# A minibinder against an Eggerthellaceae DUF669 protein

The starting design was an 82-residue minibinder that lay with its long first helix across its target, a DUF669 domain-containing protein from Eggerthellaceae. All structures and binding effects described here were predicted by computer, not measured in a laboratory.

Target: MTEADVYDWDSPIGKEADEGGFNVLPEGEYPFDVVSLERGRYEGNPEKGTKPCPKAVVGLTVHGGEDLGDANIKENVFLNRKNAWKIKSLFVCLGLVDPGAEEFVPNWTAIVGRSGTCTLKRRQYTKDGETRDANDVRRFLPPAPAASAQASAPAPAPTPVQPSFSFPTGA

Starting design: QYYLSEEQLDDILTIAMMEADVRLEQGEEMPAESMINSVFYMEDPETGIEYDADDIMEQLYYYYGRRSRRLRRRLRRLLRRR

Modelled complex:
């Protein structure tokens, strides 16, 4: 550890404080934990014709393993009919809702501390004139069938879900 | 095999627009097309065929948008720079 790695009590802390949660994983399939839930609101945008609704901001820690480390993602989940497929996908992934359920009431407080498997994608964006990479969740995968945990550890995503929700408008 | 319904595409556009709004508020500037690439992924329930954002954009731009002035207009609003 160099002198530059140690702070005194009065040391200013700069932008390095923001970098600790900015690891970007290669695209692929990863286990994750839900570490937080923040309840928020999307205010709408009349120019785009989008209406206000509640949103869940779901904090995820995605595990790339010893070599790749963790990625931290805040996932927006809008609470409206058009996003019902994503809500169900998340709750099925976390083992809280049966894939075949015709109706369910999301228990949002139950998601913190649960785990699942997701696939990640990379995106680029510009902030303050800098191009940056980030991860987005591409898909929340259904859990392995009620088989042993060993069978579910591998990278292959099981597809035990009948293809009953693959499109956002099916709800 | 690229036959998403107009309603499905409209819903995708709506959610993409909402996500773009949230990210812009966080100071992230990106083309809206990249936003669709980042936030949408679909699987056809009958065939298991997965649609990524490129497939969705192709349908929005070339195949389905030609039949719907509403969808084309919404797509143009999504692609407009801030």
């Amino acid at each position: 550890m160099t002198e530059a790695d140690v702070y005194d009590w009065d040391s200013p802390i700069g932008k390095e404080a923001d970098e600790g949660g900015f690891n970007v994983l290669p695209e692929g399939e990863y286990p994750f934990d839900v570490v937080s839930l923040e309840r928020g609101r999307y205010e709408g945008n009349p120019e785009k014709g989008t209406k206000p609704c509640p949103k869940a901001v779901v904090g995820l820690t995605v595990h790339g393993g010893e070599d790749l480390g963790d990625a931290n993602i805040k996932e927006n989940v809008f609470l409206n009919r058009k996003n019902a497929w994503k809500i169900k996908s998340l709750f099925v992934c976390l083992g809280l809702v049966d894939p075949g359920a015709e109706e369910f009431v999301p228990n949002w407080t139950a998601i913190v501390g649960r785990s699942g498997t997701c696939t990640l994608k990379r995106r680029q964006y510009t902030k303050d004139g800098e191009t940056r990479d980030a991860n987005d969740v591409r898909r929340f995968l259904p859990p392995a069938p009620a088989a042993s945990a060993q069978a579910s550890a591998p990278a292959p995503a099981p597809t035990p879900v009948q293809p009953s929700f693959s499109f956002p408008t099916g709800a | 095999q690229y036959y998403l319904s107009e309603e499905q595409l409209d819903d995708i556009l709506t959610i993409a627009m909402m996500e773009a709004d949230v990210r812009l508020e966080q100071g992230e500037e990106m083309p809206a097309e990249s936003m669709i690439n980042s936030v949408f992924y679909m699987e056809d329930p009958e065939t298991g065929i997965e649609y990524d954002a490129d497939d969705i954009m192709e349908q929005l731009y070339y195949y389905y948008g030609r039949r719907s002035r509403r969808l084309r207009r919404r797509l143009r609003r999504l692609l407009r720079r801030r």

Along that helix, Asp10, Asp11, Thr14 and Ile15 gathered around target Lys82, while Met18 and Val22 met target Phe78 and Asp21 paired with target Lys48. The following loop, Glu28 to Met30, ran along the target's Arg123–Thr126 strand, and binder Tyr41 rested on target Arg138 and Arg139. Each mutant was compared with the parent, the best design up to that point.

## The edges of the interface

L4G+D11E left computed binding about level. Binder position 4 had no steady contact with either residue. Glu11 still lay against target Lys82 but lost the salt bridge Asp11 had made, and the pose shifted, so that bridge seemed dispensable.

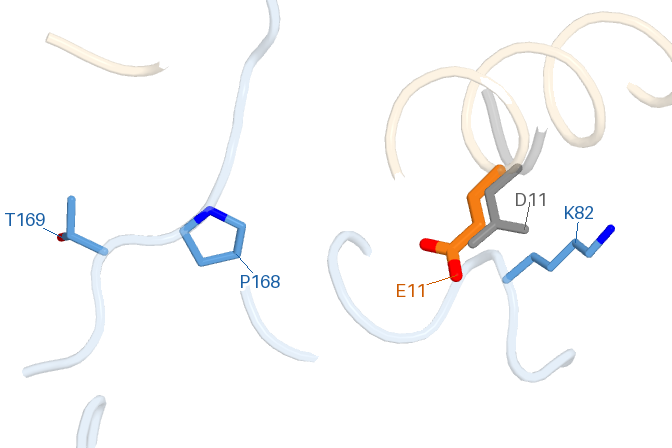
D11E near target Lys82, with the old side chain gray, the new one orange and target residues blue. Throughout, dashed lines are the polar contacts of just the one model drawn; some don't hold up in repeat predictions, and the text doesn't count them.

With Y41E+P45L, computed binding hardly moved. Glu41 gave up the tyrosine's packing and only grazed target Lys121 and Arg138, while Leu45 brushed target Trp85. In the shifted pose, binder Met42 replaced Phe40 against Trp85, perhaps offsetting the losses.

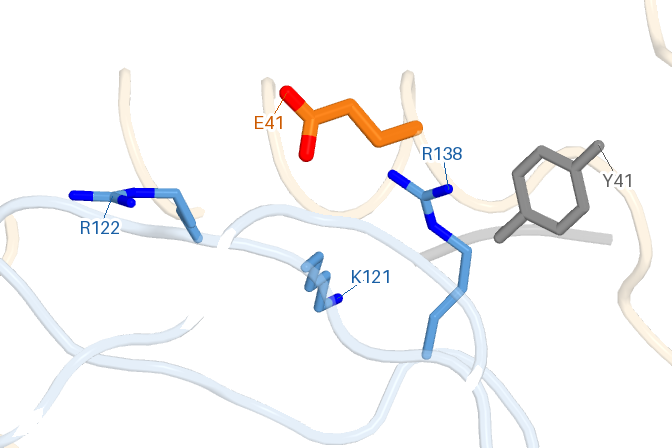
Y41E near target Lys121 and Arg138, with the old binder laid onto the new pose.

E7K made no real difference to computed binding. Neither residue at this first-helix position touched the target steadily, which probably explained why a charge reversal was tolerated.

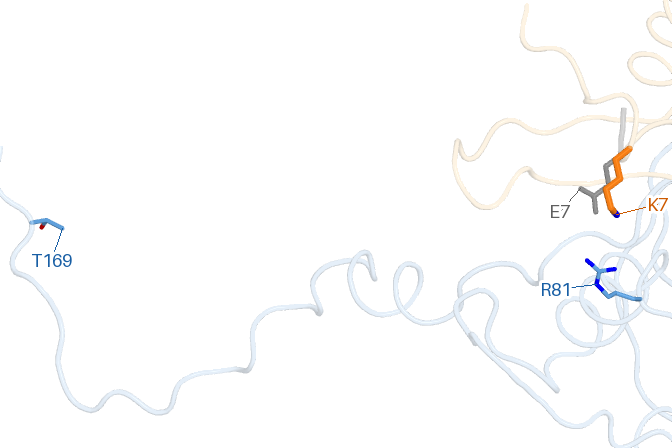
E7K with target Arg81 and Thr169.

P45S also held computed binding steady. Neither proline nor serine kept a contact from this loop position, and the salt bridge from binder Glu43 to target Arg139 lapsed without apparent cost. The starting design remained the parent.

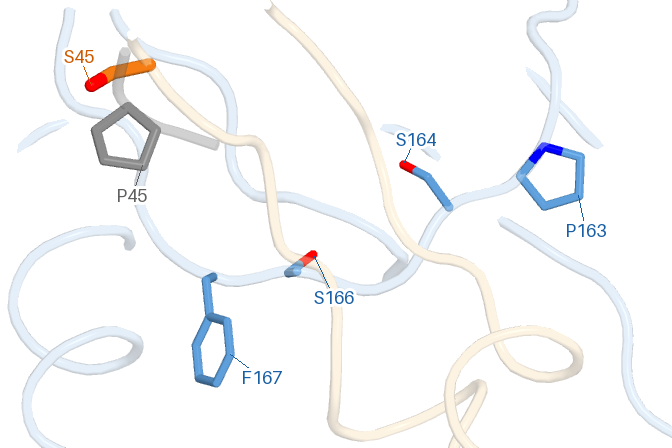
P45S with target Pro163, Ser164 and Phe167.

## The central loop and its flanking helices

M30Q sent computed binding sharply up. Met30 had packed on target Arg123 and Tyr125, whereas Gln30 made no steady contact. The pose shifted, bringing binder Glu29 against target Thr126 and letting Ser34, in the second helix, hydrogen bond to target Arg123 and the Gln124 backbone. Removing the methionine may have let the binder settle better along this polar strand. This mutant became the parent.

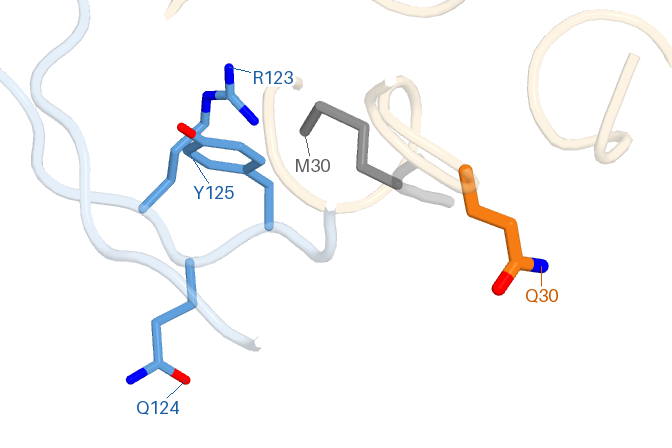
M30Q beside target Arg123, Gln124 and Tyr125.

Computed binding went down with M17W. Tryptophan packed on target Lys48 and Thr50 as methionine had, but binder Arg77 lost its contact with Lys48, and Ser34 its bond to target Gln124. The bulky ring may have fitted this target loop poorly.

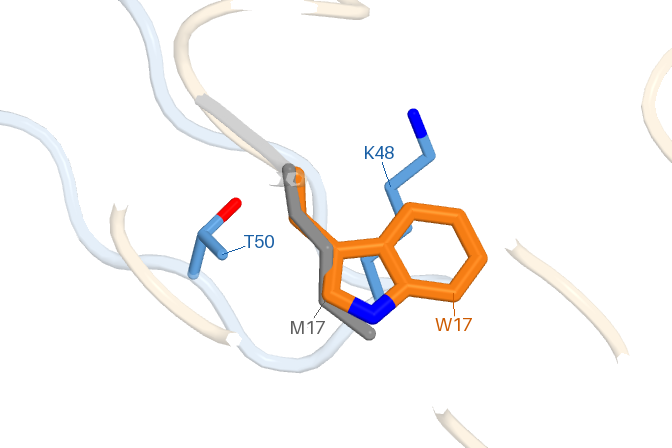
M17W against target Lys48 and Thr50.

I15N+Y41V brought computed binding far down. Asn15 traded the isoleucine's packing on target Lys82 and Asn83 for a hydrogen bond to the Lys82 backbone. Val41 kept to target Arg138, losing the Trp85 and Arg139 contacts that Tyr41 made in this parent. Either loss of packing could have been responsible.

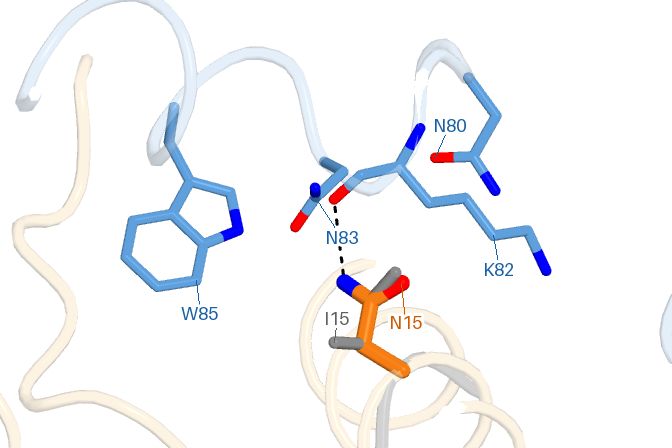
I15N near target Lys82 and Asn83, with the old binder laid onto the new pose.

For I15H+S34Y, computed binding fell steeply. His15 touched target Phe78 and hydrogen bonded to Asn83 but left Lys82. Tyr34 kept none of the serine's contacts with the target strand. Both mutants with a polar residue 15 hinted at a nonpolar preference there, though neither isolated it.

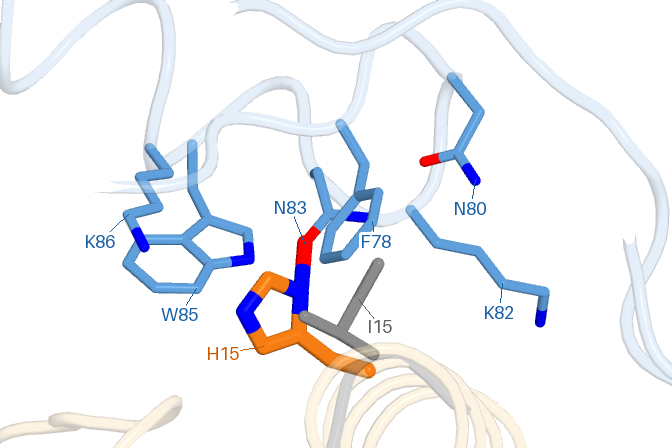
I15H among target Phe78, Lys82 and Asn83.

## The target's basic strands and nearby surface

E29D+Y41S took computed binding down. Asp29 preserved the backbone hydrogen bond to target Thr126 but no longer packed on it. Ser41 bonded to the backbone of target Arg138, without the ring's reach to Trp85 and Arg139. The pose shifted, and the shorter side chains may have covered too little surface.

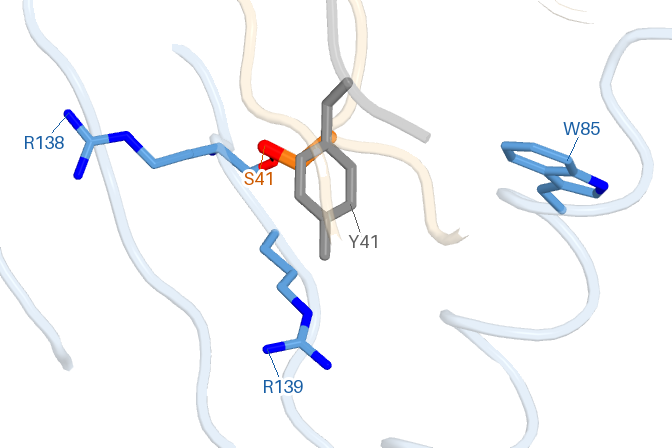
Y41S near target Trp85, Arg138 and Arg139.

Computed binding dropped heavily with S34W+S38N, both in the second helix. Trp34 packed on target Arg123 and Asp136 but lost the serine's hydrogen bonds. Asn38 stayed by target Lys121 and gave up the bond to Asp136. Larger residues may have crowded this close approach.

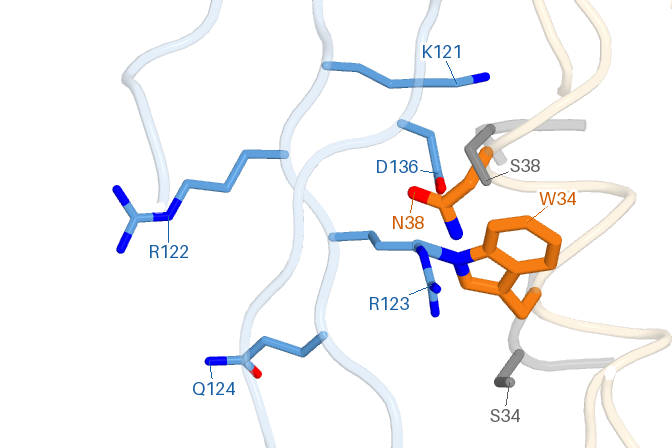
S34W+S38N near target Lys121, Arg123 and Asp136, with the old binder laid onto the new pose.

D11E+E19R lowered computed binding. Glu11 again lost the salt bridge to target Lys82. Glu19 had hydrogen bonded to target Asn76, whereas Arg19 lay on Phe78 with its positive charge near Lys86. Because D11E had been tolerated in an earlier mutant, that repulsion was the likelier cause.

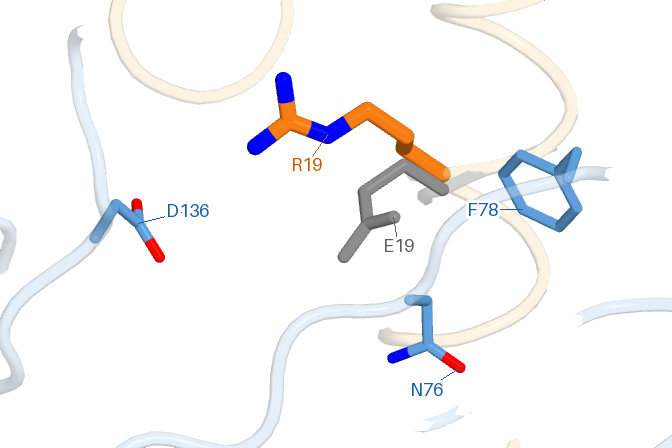
E19R with target Asn76, Phe78 and Asp136.

Under E28R+E29K, computed binding went down a long way. Arg28 still packed on target Tyr125, but the salt bridge to Arg123 became an encounter between like charges. Lys29 retained only the backbone bond to target Thr126. A positive loop probably suited this basic strand poorly.

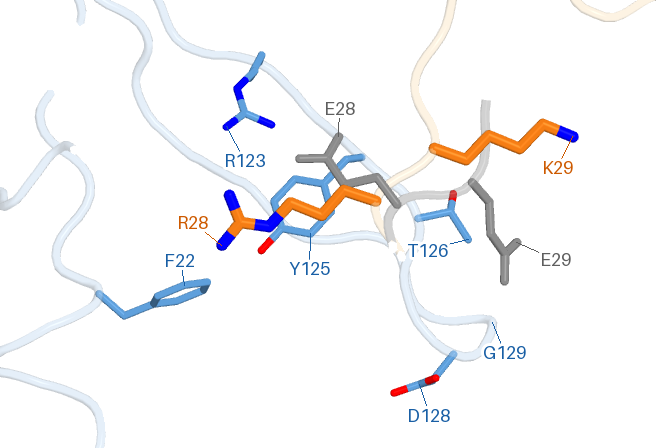
E28R+E29K along target Arg123, Tyr125 and Thr126.

Q26S+E28Q reduced computed binding. Ser26, at the end of the first helix, kept the backbone hydrogen bond to target Lys127. Gln28 stayed on target Tyr125 but offered Arg123 only a neutral hydrogen bond, and the pose shifted. This suggested that the acid's charge mattered, although position 26 could have contributed.

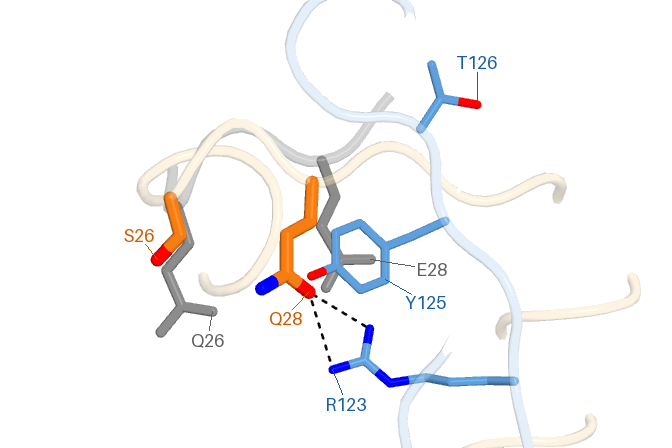
Q26S+E28Q near target Arg123, Tyr125 and Thr126.

## The aromatic patches and the first helix

M42Y left computed binding essentially unchanged, and the parent was kept. The binder's new strand tyrosine packed on target Trp85, where Met42 had no steady contact. Binder Ser34 and Ser38 lost contacts along the target's strands, perhaps cancelling any gain.

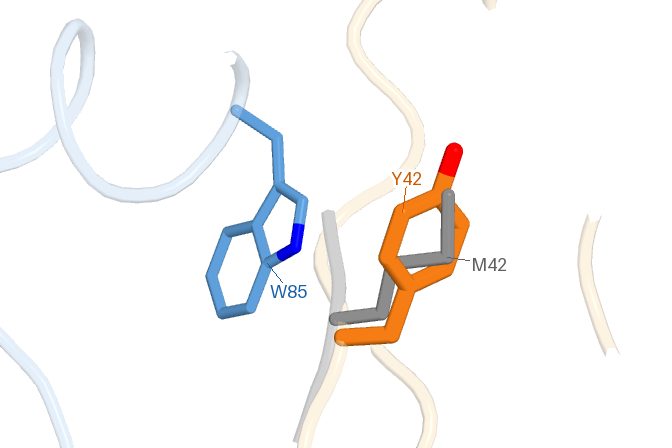
M42Y beside target Trp85.

With M18V+R77Q, computed binding declined sharply. Val18 touched the same target residues as Met18, namely Tyr42, Thr50 and Phe78, but a short, branched side chain may have filled the space less well. In the fourth helix, Gln77 exchanged packing on target Lys48 for a bond to the Glu47 backbone. The two effects could not be separated.

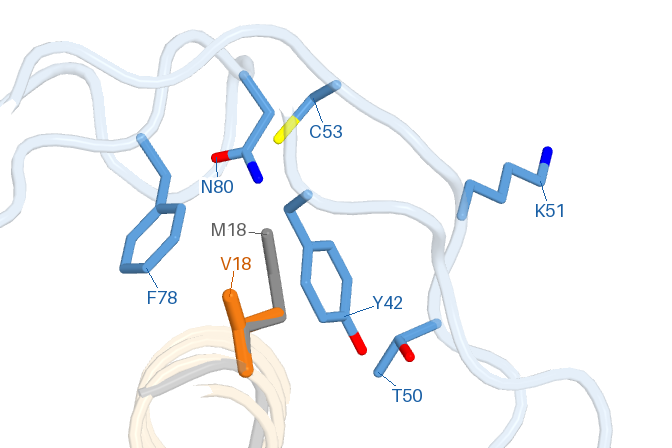
M18V among target Tyr42, Thr50 and Phe78.

R23K+E28R drove computed binding far down. Lys23 remained a positive charge beside target Arg123 and lacked the salt bridge Arg23 had made to target Asp136. Arg28 once more put a like charge where Glu28 had paired with Arg123, so repulsion was a plausible explanation.

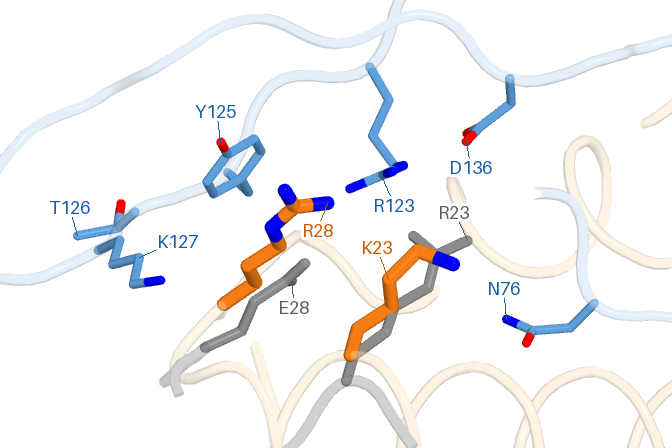
R23K+E28R around target Arg123, Tyr125 and Asp136.

Computed binding went up with T14D+R23I. Asp14 kept the threonine's packing on target Lys82 and added a salt bridge, while binder Asp11 lost its own. Ile23 packed on target Arg123 without the like charge, at the cost of the bridge to Asp136. Binder Glu19 also paired with target Lys86. Either substitution could have improved the charge match, and both passed into the new parent.

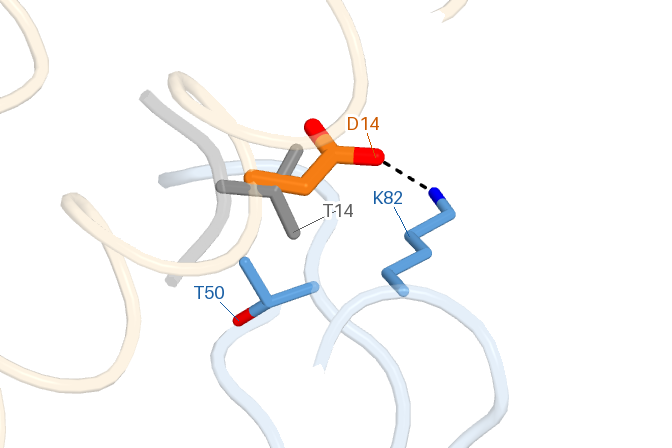
T14D near target Thr50 and Lys82.

Y41T+L78F cut computed binding severely. Thr41 touched only target Arg138, and binder Glu43 lost its contacts with target Trp85 and Ser89. Phe78, in the binder's fourth helix, made no steady contact, whereas Leu78 had bonded through its backbone to target Lys48. Both ends of the interface thus lost contacts, and the parent stayed.

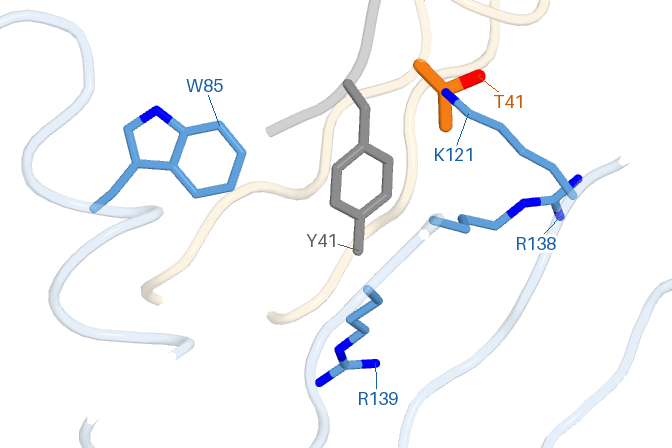
Y41T near target Trp85, Arg138 and Arg139.

## What the target wants from a binder

The best design carried T14D+R23I+M30Q. Its computed binding was far above that of the start, and its interface was predicted with confidence.

Final design: QYYLSEEQLDDILDIAMMEADVILEQGEEQPAESMINSVFYMEDPETGIEYDADDIMEQLYYYYGRRSRRLRRRLRRLLRRR

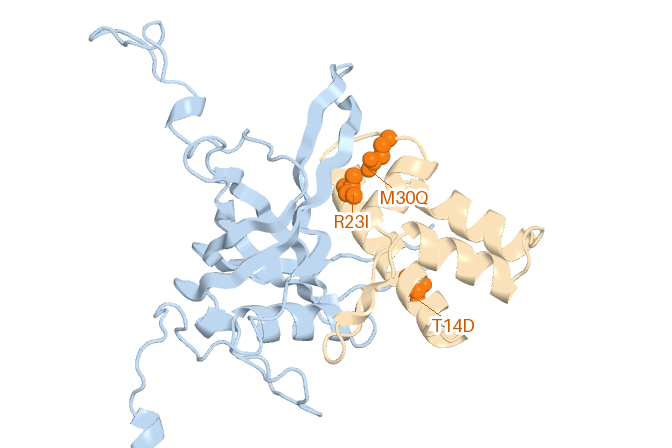
The final complex, with the target pale blue, the binder pale orange and side chains that differ from the start as orange spheres.

The predictions favored acidic residues facing the target's basic ones: binder Asp14 at Lys82, Glu19 at Lys86, Asp21 at Lys48 and Glu28 at Arg123. Between them, nonpolar Ile15, Met17, Met18 and Val22 covered the surface around target Tyr42, Thr50, Phe78 and Lys82, with uncharged Ile23 against Arg123. Glutamine over methionine at binder position 30 was the only gain traced to a single substitution, while most other preferences were inferred from paired changes.

Small serines appeared to suit binder positions 34 and 38, although Ser34 had no steady contact in the final design. Tyr41 spanned target Trp85, Arg138 and Arg139. Mutants with valine, serine or threonine there all lost computed binding, but one with glutamate had held level in the starting background, so the ring was not shown to be essential.

The predictions argued against positive charge at binder positions 19, 28 and 29, bulky rings at 17 and 34, and, more tentatively, polar residues at 15 or a shorter side chain at 18.